# Designing a minibinder against a Rhodospirillales phage tail assembly protein

The target is a phage tail assembly protein from Rhodospirillales, possibly just one domain of it. Its binding site is a largely helical surface that mixes hydrophobic and charged side chains, bordered by a short loop and strands.

Target sequence: MAFKLATERRFKTKILIRMPNEKGTHSQIDFFAIFKSLKVSDINALRAAGEDLELLKQVFVGFENVENEDGSPAEFTEEARDRLLDEPLVLAALSQAYLAEAINGTGRQKN

Starting binder, 90 residues: SKSFLEEAKEIKNDLKEAYEKKKQGKPDPEEQKKIEEKLKKFVEKYKDVKDEEVKQYLDFIKMLYENGFGGFLFLRIQALEVVIILLEAQ

The predicted pose of the binder on its target:
Amino acid sequence: MAFKLATERRFKTKILIRMPNEKGTHSQIDFFAIFKSLKVSDINALRAAGEDLELLKQVFVGFENVENEDGSPAEFTEEARDRLLDEPLVLAALSQAYLAEAINGTGRQKN
Amino acid sequence: SKSFLEEAKEIKNDLKEAYEKKKQGKPDPEEQKKIEEKLKKFVEKYKDVKDEEVKQYLDFIKMLYENGFGGFLFLRIQALEVVIILLEAQ
Repeated sequence: MAFKLATERRFKTKILIRMPNEKGTHSQIDFFAIFKSLKVSDINALRAAGEDLELLKQVFVGFENVENEDGSPAEFTEEARDRLLDEPLVLAALSQAYLAEAINGTGRQKN
Repeated sequence: SKSFLEEAKEIKNDLKEAYEKKKQGKPDPEEQKKIEEKLKKFVEKYKDVKDEEVKQYLDFIKMLYENGFGGFLFLRIQALEVVIILLEAQ
């Protein structure tokens, strides 16, 4: 199969979040995150600069099973993306999912 | 002696201060190195915590410094935020 220069590569990951609630237990929230692959040079530049939030803004390109306050399906926009990345639990789960894949999927952690 | 929660908050605040200096264009590598060593000791001290979700986020912080992501200050701040939220809910 030939490598396609014009098409970004994407993958979908289930994101599972347990939020503490007022009952002293946890509520489980799940949605699907759609990530894109970055070139090795782009990942290395962001890592060297310590631009961790920018990395996530670049690679987090879609979601499924996310709702507006009224229960309607949310559209993926930069505003919706940034609102999700502003939630500590969501940000941590997204980072963990993406970076675990980047480390395992590249095969070359220690260049 | 400081509690788990107090240590987590202290390190988060240290990271937030370092992050603000970096945003101002004035990073302090020696400060970051000291925080990194403090964070490694903290993760090691609490590695056997029974709460599996807390352990998951401590392991995430560990993965970052073991794999060359030590400059990712913001992600570590947010992981500690989650640890603090989980500990306060207990």

All structures and binding outcomes here are computed, and none comes from an experiment. Each variant is compared with the template, the best design up to that point.

The starting binder lays its third and fourth helices, and the loop between them, across the site. Backbone groups of binder residues 73 to 75 hydrogen-bond to target Asp52, while binder Phe60, Phe69 and Phe72 cover a stretch that includes target Leu46, Leu55, Leu99 and Ile103.

## 1. Binder positions 53 and 78

With aspartate in place of Glu53 and alanine in place of Gln78, predicted binding is stronger. The shorter acid on helix 3 keeps the salt bridge to target Arg18, and alanine on helix 4 still meets target Leu91. Binder Leu86 also reaches target Pro20. Smaller side chains may let the helices settle closer, though neither mutation can be credited alone. This variant becomes the template.

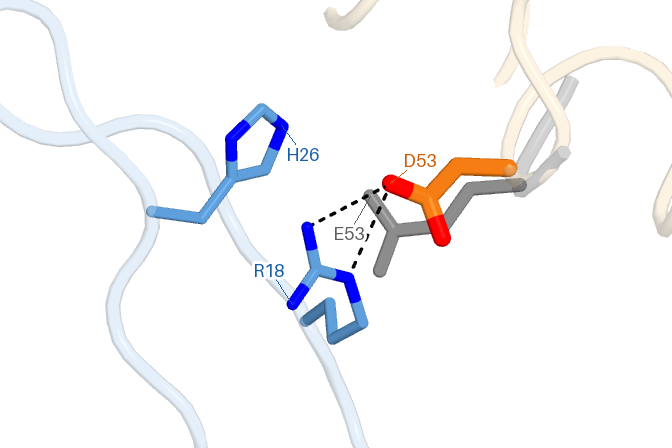
Aspartate in place of Glu53 near target Arg18 and His26, with the old side chain gray, the new one orange and target residues blue. Here and below, any dashes link polar atoms that lie close in one sampled model; the text goes by what most predictions agree on, which may be fewer bonds.

## 2. Binder positions 72 and 78

Tyrosine in place of Phe72, with methionine in place of Ala78, is expected to reduce affinity. The loop's phenylalanine lies against target Leu46, Arg47, Gly50, Asp52 and Leu55; tyrosine gives up Leu46 and Arg47 and picks up Leu99. Methionine finds no partner beyond target Leu91, and binder Glu81 loses target Pro88. The added hydroxyl may displace the ring, or the longer methionine may lift helix 4. The template stays.

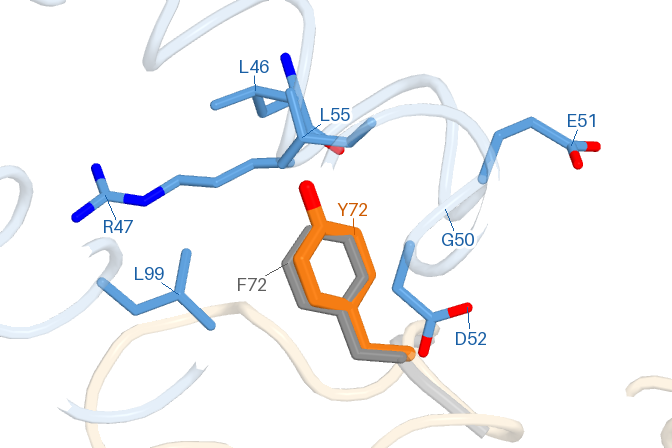
Tyrosine in place of Phe72, with target Leu46, Arg47, Asp52, Leu55 and Leu99.

## 3. Binder positions 56 and 74

Histidine in place of Gln56 and tyrosine in place of Phe74 leave predicted binding about the same. Histidine preserves the hydrogen bond to target Gln96. Tyrosine, like phenylalanine, rests on target Leu53 and Leu91 and keeps the backbone bond to Asp52. Both appear to be workable substitutes, although binder Phe60 slips off target Leu99. Neither is kept.

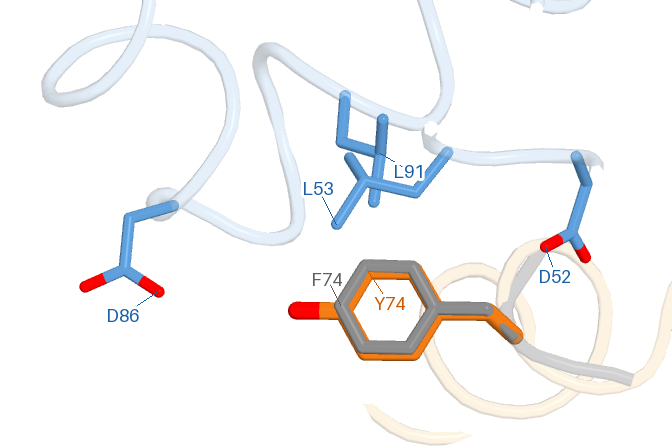
Tyrosine in place of Phe74 beside target Asp52, Leu53 and Leu91.

## 4. Binder positions 57 and 72

Predicted binding is weaker with phenylalanine in place of Tyr57 and histidine in place of Phe72. On helix 3, Phe57 extends its contact from target Ala92 to Ile17, Ala93 and Gln96. Histidine hydrogen-bonds to the backbone of target Leu46 and Gly50 but leaves Arg47, Asp52 and Leu55, and binder Lys22 loses its hold on target Ala49 and Gly50. The new interactions apparently fail to repay the lost ones, and the template is unchanged.

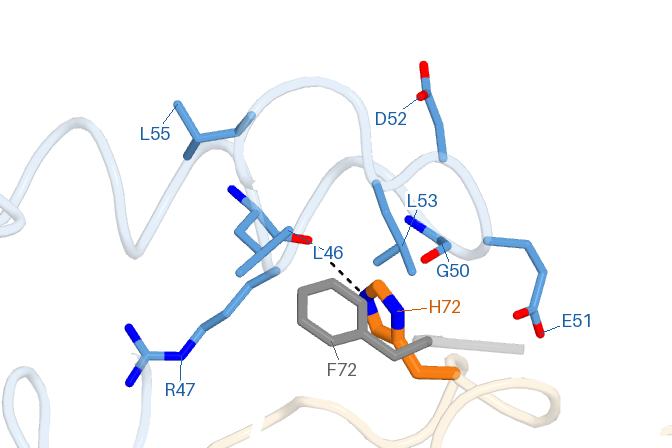
Histidine in place of Phe72 among target Leu46, Arg47, Gly50, Asp52 and Leu55.

## 5. Binder positions 60 and 73

Tyrosine in place of Phe60, together with asparagine in place of Leu73, makes little difference to predicted affinity. Tyrosine trades contact with target Leu99 for a hydrogen bond to Ser95, perhaps an even exchange. Position 73 binds target Asp52 through its backbone, which asparagine does as well. Neither mutation goes forward.

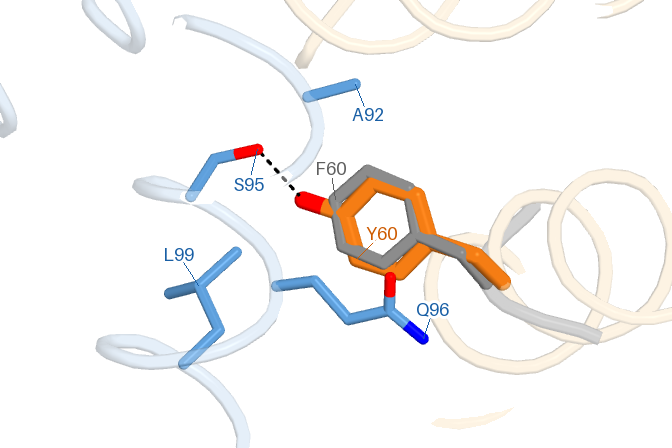
Tyrosine in place of Phe60 near target Ser95, Gln96 and Leu99.

## 6. Binder positions 72 and 78

Combining tyrosine in place of Phe72 with leucine in place of Ala78 weakens predicted binding. Tyrosine now bonds to the backbone of target Leu46 and reaches Leu99, but leaves Arg47 and Leu55. Leucine adds target Pro88 and Ala92 to alanine's contact with Leu91. Meanwhile, binder Leu73 loses its bond to target Asp52, and binder Lys22 its bond to target Ala49. Tyr72 is a suspect, but both of its variants also enlarge position 78. The template stands.

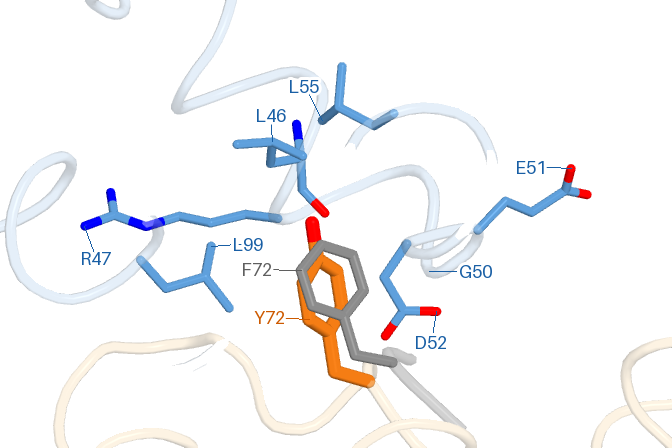
Tyrosine in place of Phe72, shown with target Leu46, Gly50, Asp52 and Leu99.

## 7. Binder positions 22 and 68

Affinity is predicted to hold steady with aspartate in place of Lys22 and tryptophan in place of Gly68. On helix 1, aspartate gives up lysine's hydrogen bonds to the backbone of target Ala49 and Gly50. In the loop, tryptophan covers target Arg47, Leu99 and Ile103, the very residues that binder Phe69 now vacates. One aromatic group seems simply to replace another, and the variant is set aside.

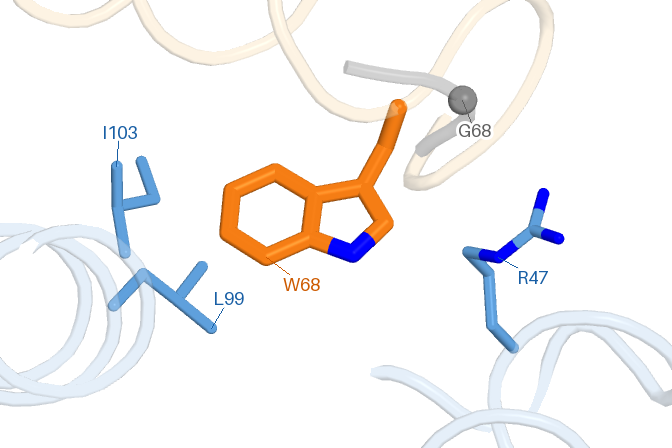
Tryptophan in place of Gly68 against target Arg47, Leu99 and Ile103.

## 8. Binder positions 72 and 75

Glutamine in place of Phe72 and methionine in place of Leu75 are expected to reduce affinity. Of the ring's partners, glutamine retains only target Leu46, bonding to its backbone. Methionine keeps target Ser95 and gains Leu99 but leaves Asp52, Leu56 and Leu91. Binder residues 73 to 75 all lose their backbone bonds to target Asp52, a plausible cause of the decline. The template remains.

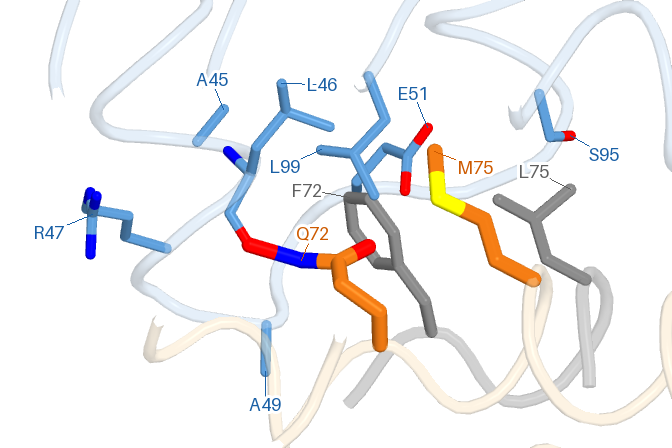
Glutamine in place of Phe72 and methionine in place of Leu75, with target Leu46, Arg47, Ser95 and Leu99.

## 9. Binder positions 68 and 75

Aspartate in place of Gly68, paired with phenylalanine in place of Leu75, is expected to enhance affinity. Where glycine only grazes target Arg47, aspartate forms a salt bridge. Phenylalanine, early in helix 4, keeps the backbone bond to target Asp52 and the contacts with Leu56 and Ser95, exchanging Leu91 for Leu99. Binder Phe72 also shifts from target Leu46 to Leu99. The charge pair, a fuller hydrophobic center or both could account for the gain. This is the new template.

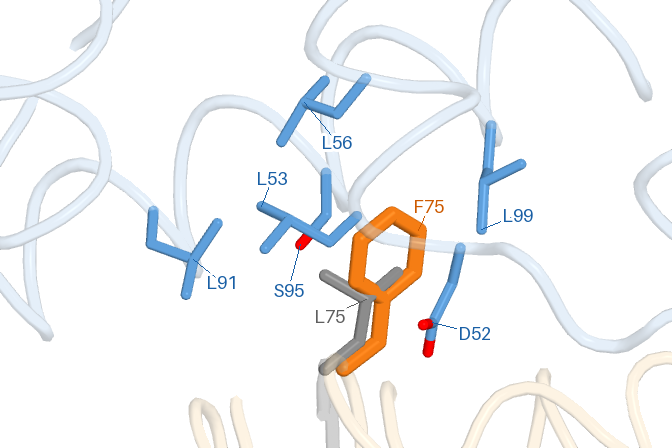
Phenylalanine in place of Leu75 among target Asp52, Leu56, Leu91, Ser95 and Leu99.

## 10. Binder positions 22 and 74

Predicted binding is stronger with tryptophan in place of Lys22 and leucine in place of Phe74. Tryptophan keeps the hydrogen bond to the backbone of target Ala49, drops the one to Gly50, and spreads over Gly50 and Glu51. Leucine reproduces phenylalanine's contacts with target Asp52, Leu53 and Leu91. A broad ring may suit the exposed target loop, but the two effects are not separated. Both mutations enter the template.

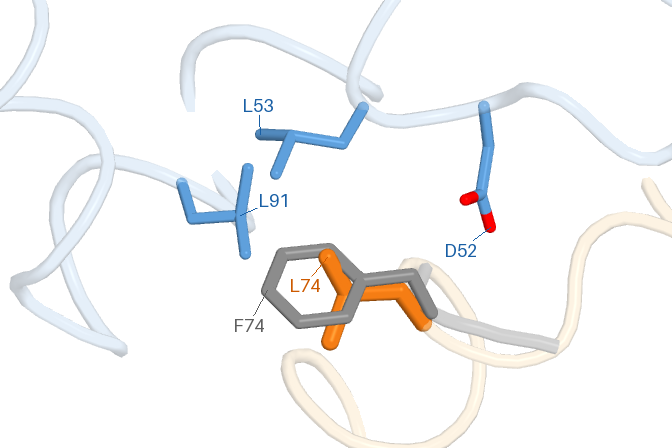
Leucine in place of Phe74 beside target Asp52, Leu53 and Leu91.

## 11. Binder positions 23 and 69

Arginine in place of Lys23 and leucine in place of Phe69 give weaker predicted binding. Neither side chain at position 23 makes lasting contact with the target. Leu69 still touches target Arg47 but falls short of Leu99 and Ile103, while binder Phe72 and Leu74 lose target Leu99 and Leu91, respectively. Uncovering this hydrophobic surface is the likelier cost. The variant is dropped.

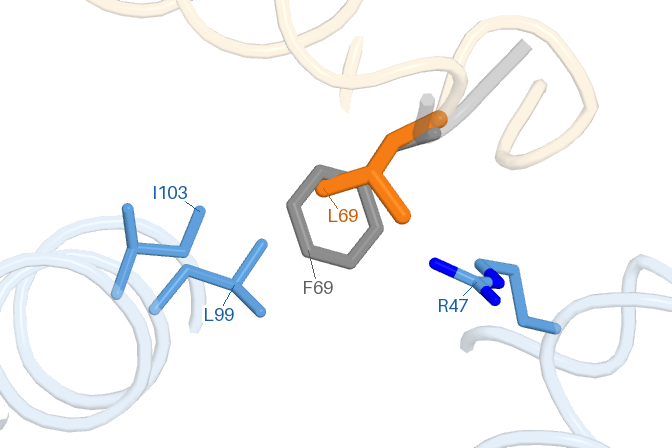
Leucine in place of Phe69 near target Arg47, Leu99 and Ile103.

## 12. Binder positions 60 and 86

With valine in place of Phe60 and methionine in place of Leu86, predicted affinity falls. Valine keeps only target Gln96, losing Ser95 and Leu99. Methionine firms up a marginal contact with target Pro20. Since tyrosine is tolerated at position 60, the loss of a large ring probably matters more than this gain at the edge. The template is retained.

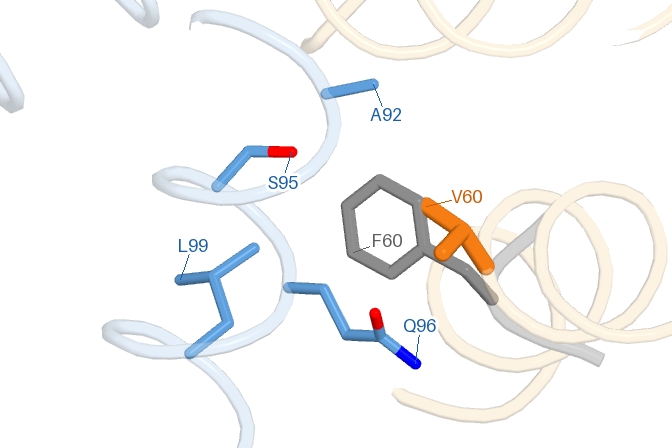
Valine in place of Phe60, with target Ser95, Gln96 and Leu99.

## 13. Binder positions 56 and 73

Predicted binding is much weaker with glutamate in place of Gln56 and alanine in place of Leu73. Glutamate remains against target Gln96 but no longer hydrogen-bonds to it; unlike glutamine or histidine, its charged side chain cannot donate such a bond. Alanine keeps the backbone link to target Asp52, yet binder Trp22 loses target Ala49 and Glu51, and binder Asn67 loses target Ile103. Either mutation could be responsible, and neither is kept.

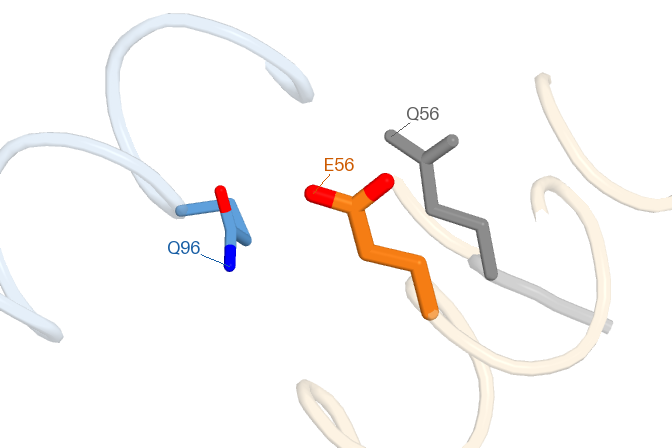
Glutamate in place of Gln56 next to target Gln96.

## 14. Binder positions 74 and 81

Valine in place of Leu74 and glutamine in place of Glu81 leave expected affinity essentially unchanged. Valine gives up target Leu53 and Leu91, sitting against Asp52 with the backbone bond intact. Glutamine meets target Pro88 as glutamate does, and binder Trp22 loses target Gly50. The backbone at position 74 may matter more than its side chain's reach. The template stays.

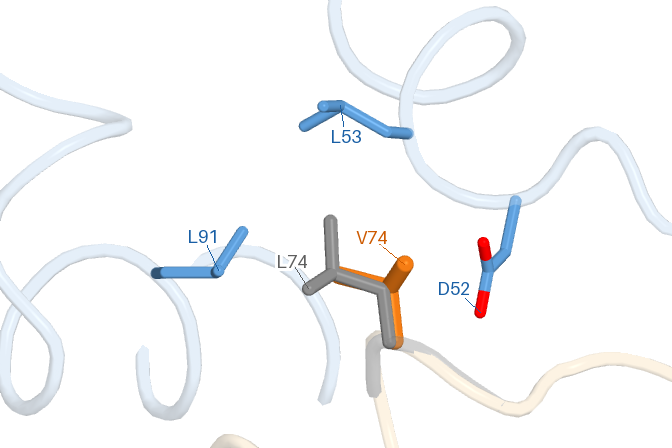
Valine in place of Leu74 near target Asp52, Leu53 and Leu91.

## 15. Binder positions 63 and 73

Glutamate in place of Met63, with tyrosine in place of Leu73, is expected to reduce affinity sharply. Methionine on helix 3 covers target Leu99 and Ile103, whereas glutamate leaves both and only brushes Lys110. Binder Asn67 and Phe72 also lose target Ile103 and Leu99, respectively. A charge probably suits this nonpolar patch poorly. Tyr73 keeps its backbone bond to target Asp52 but may share the blame. The variant is discarded.

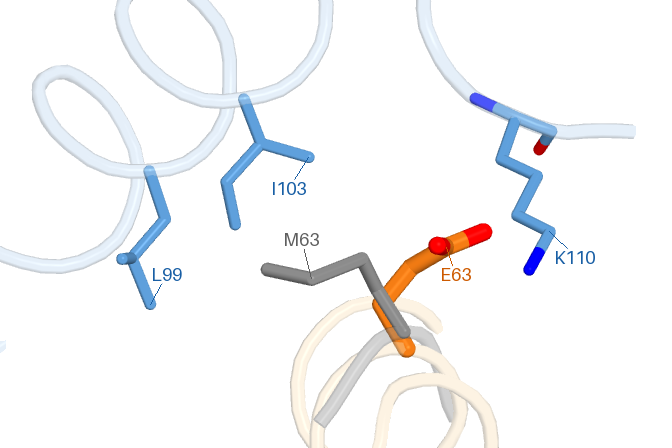
Glutamate in place of Met63, with target Leu99, Ile103 and Lys110.

## 16. Binder positions 64 and 74

Phenylalanine in place of both Leu64 and Leu74 makes predicted binding far weaker. Phe64 turns a faint contact with target Leu99 into a full one, Phe74 matches leucine's partners, and binder Ile85 gains target Pro88. These contacts do not explain the drop. Earlier templates accommodate Phe74, so crowding by Phe64 is one possibility. The template is unchanged.

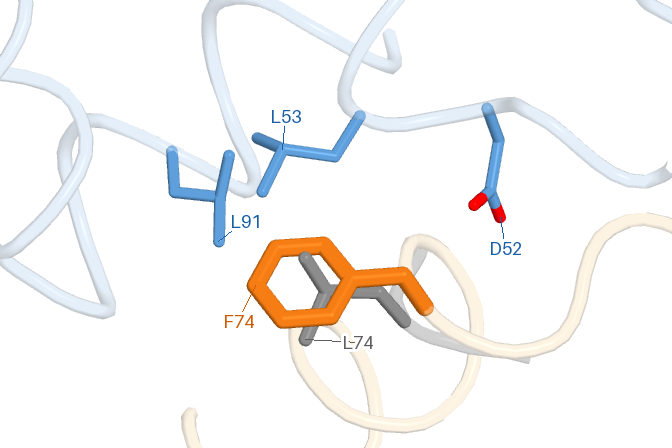
Phenylalanine in place of Leu74 beside target Asp52, Leu53 and Leu91.

## 17. Binder positions 4 and 52

Methionine in place of Phe4 and proline in place of Glu52 have no clear effect on predicted binding. These positions, on helices 1 and 3, lie outside the interface before and after, which fits the result, although binder Phe72 loses target Leu99. Neither mutation is adopted.

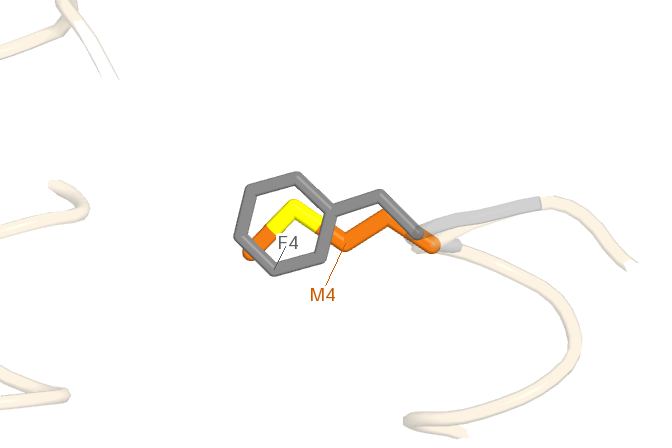
Methionine in place of Phe4, with no target residue close enough to show.

## The resulting design

The best design is variant 10, which carries Trp22, Asp53, Asp68, Leu74, Phe75 and Ala78. Its predicted binding is much stronger than the starting binder's, and its interface is modelled with confidence.

Final sequence: SKSFLEEAKEIKNDLKEAYEKWKQGKPDPEEQKKIEEKLKKFVEKYKDVKDEDVKQYLDFIKMLYENDFGGFLLFRIAALEVVIILLEAQ

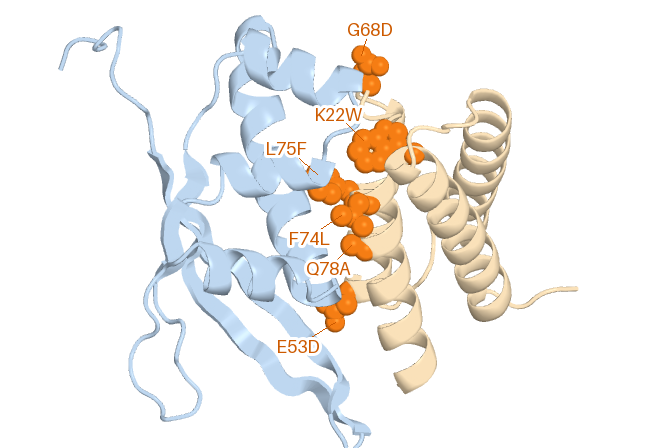
The final complex, with the target pale blue, the binder pale orange and side chains that differ from the start as orange spheres.

## What the predictions favor

Because mutations come in pairs, preferences at single positions are inferences. The predictions favor backbone hydrogen bonds from binder residues 73 to 75 to target Asp52, alongside hydrophobic cover of target Leu55, Leu56, Leu99 and Ile103. On the binder, that cover comes from an aromatic ring at 60, methionine at 63 and phenylalanine at 69, 72 and 75. Binder position 74 can accommodate several side chains, with leucine in the best design.

Around this center, the favored binder has a hydrogen-bond donor at 56 for target Gln96, aspartate at 53 for target Arg18, alanine at 78 against target Leu91 and tryptophan at 22 over the target loop. Binder Asp68 can pair with target Arg47, though that bridge is not a steady feature of the final model.

The predictions argue against more polar replacements for binder Phe72, even those that add hydrogen bonds, and against smaller aliphatic side chains at binder positions 60 and 69. The largest predicted losses accompany glutamate at 56 or 63, paired with alanine or tyrosine at 73, and phenylalanine at both 64 and 74.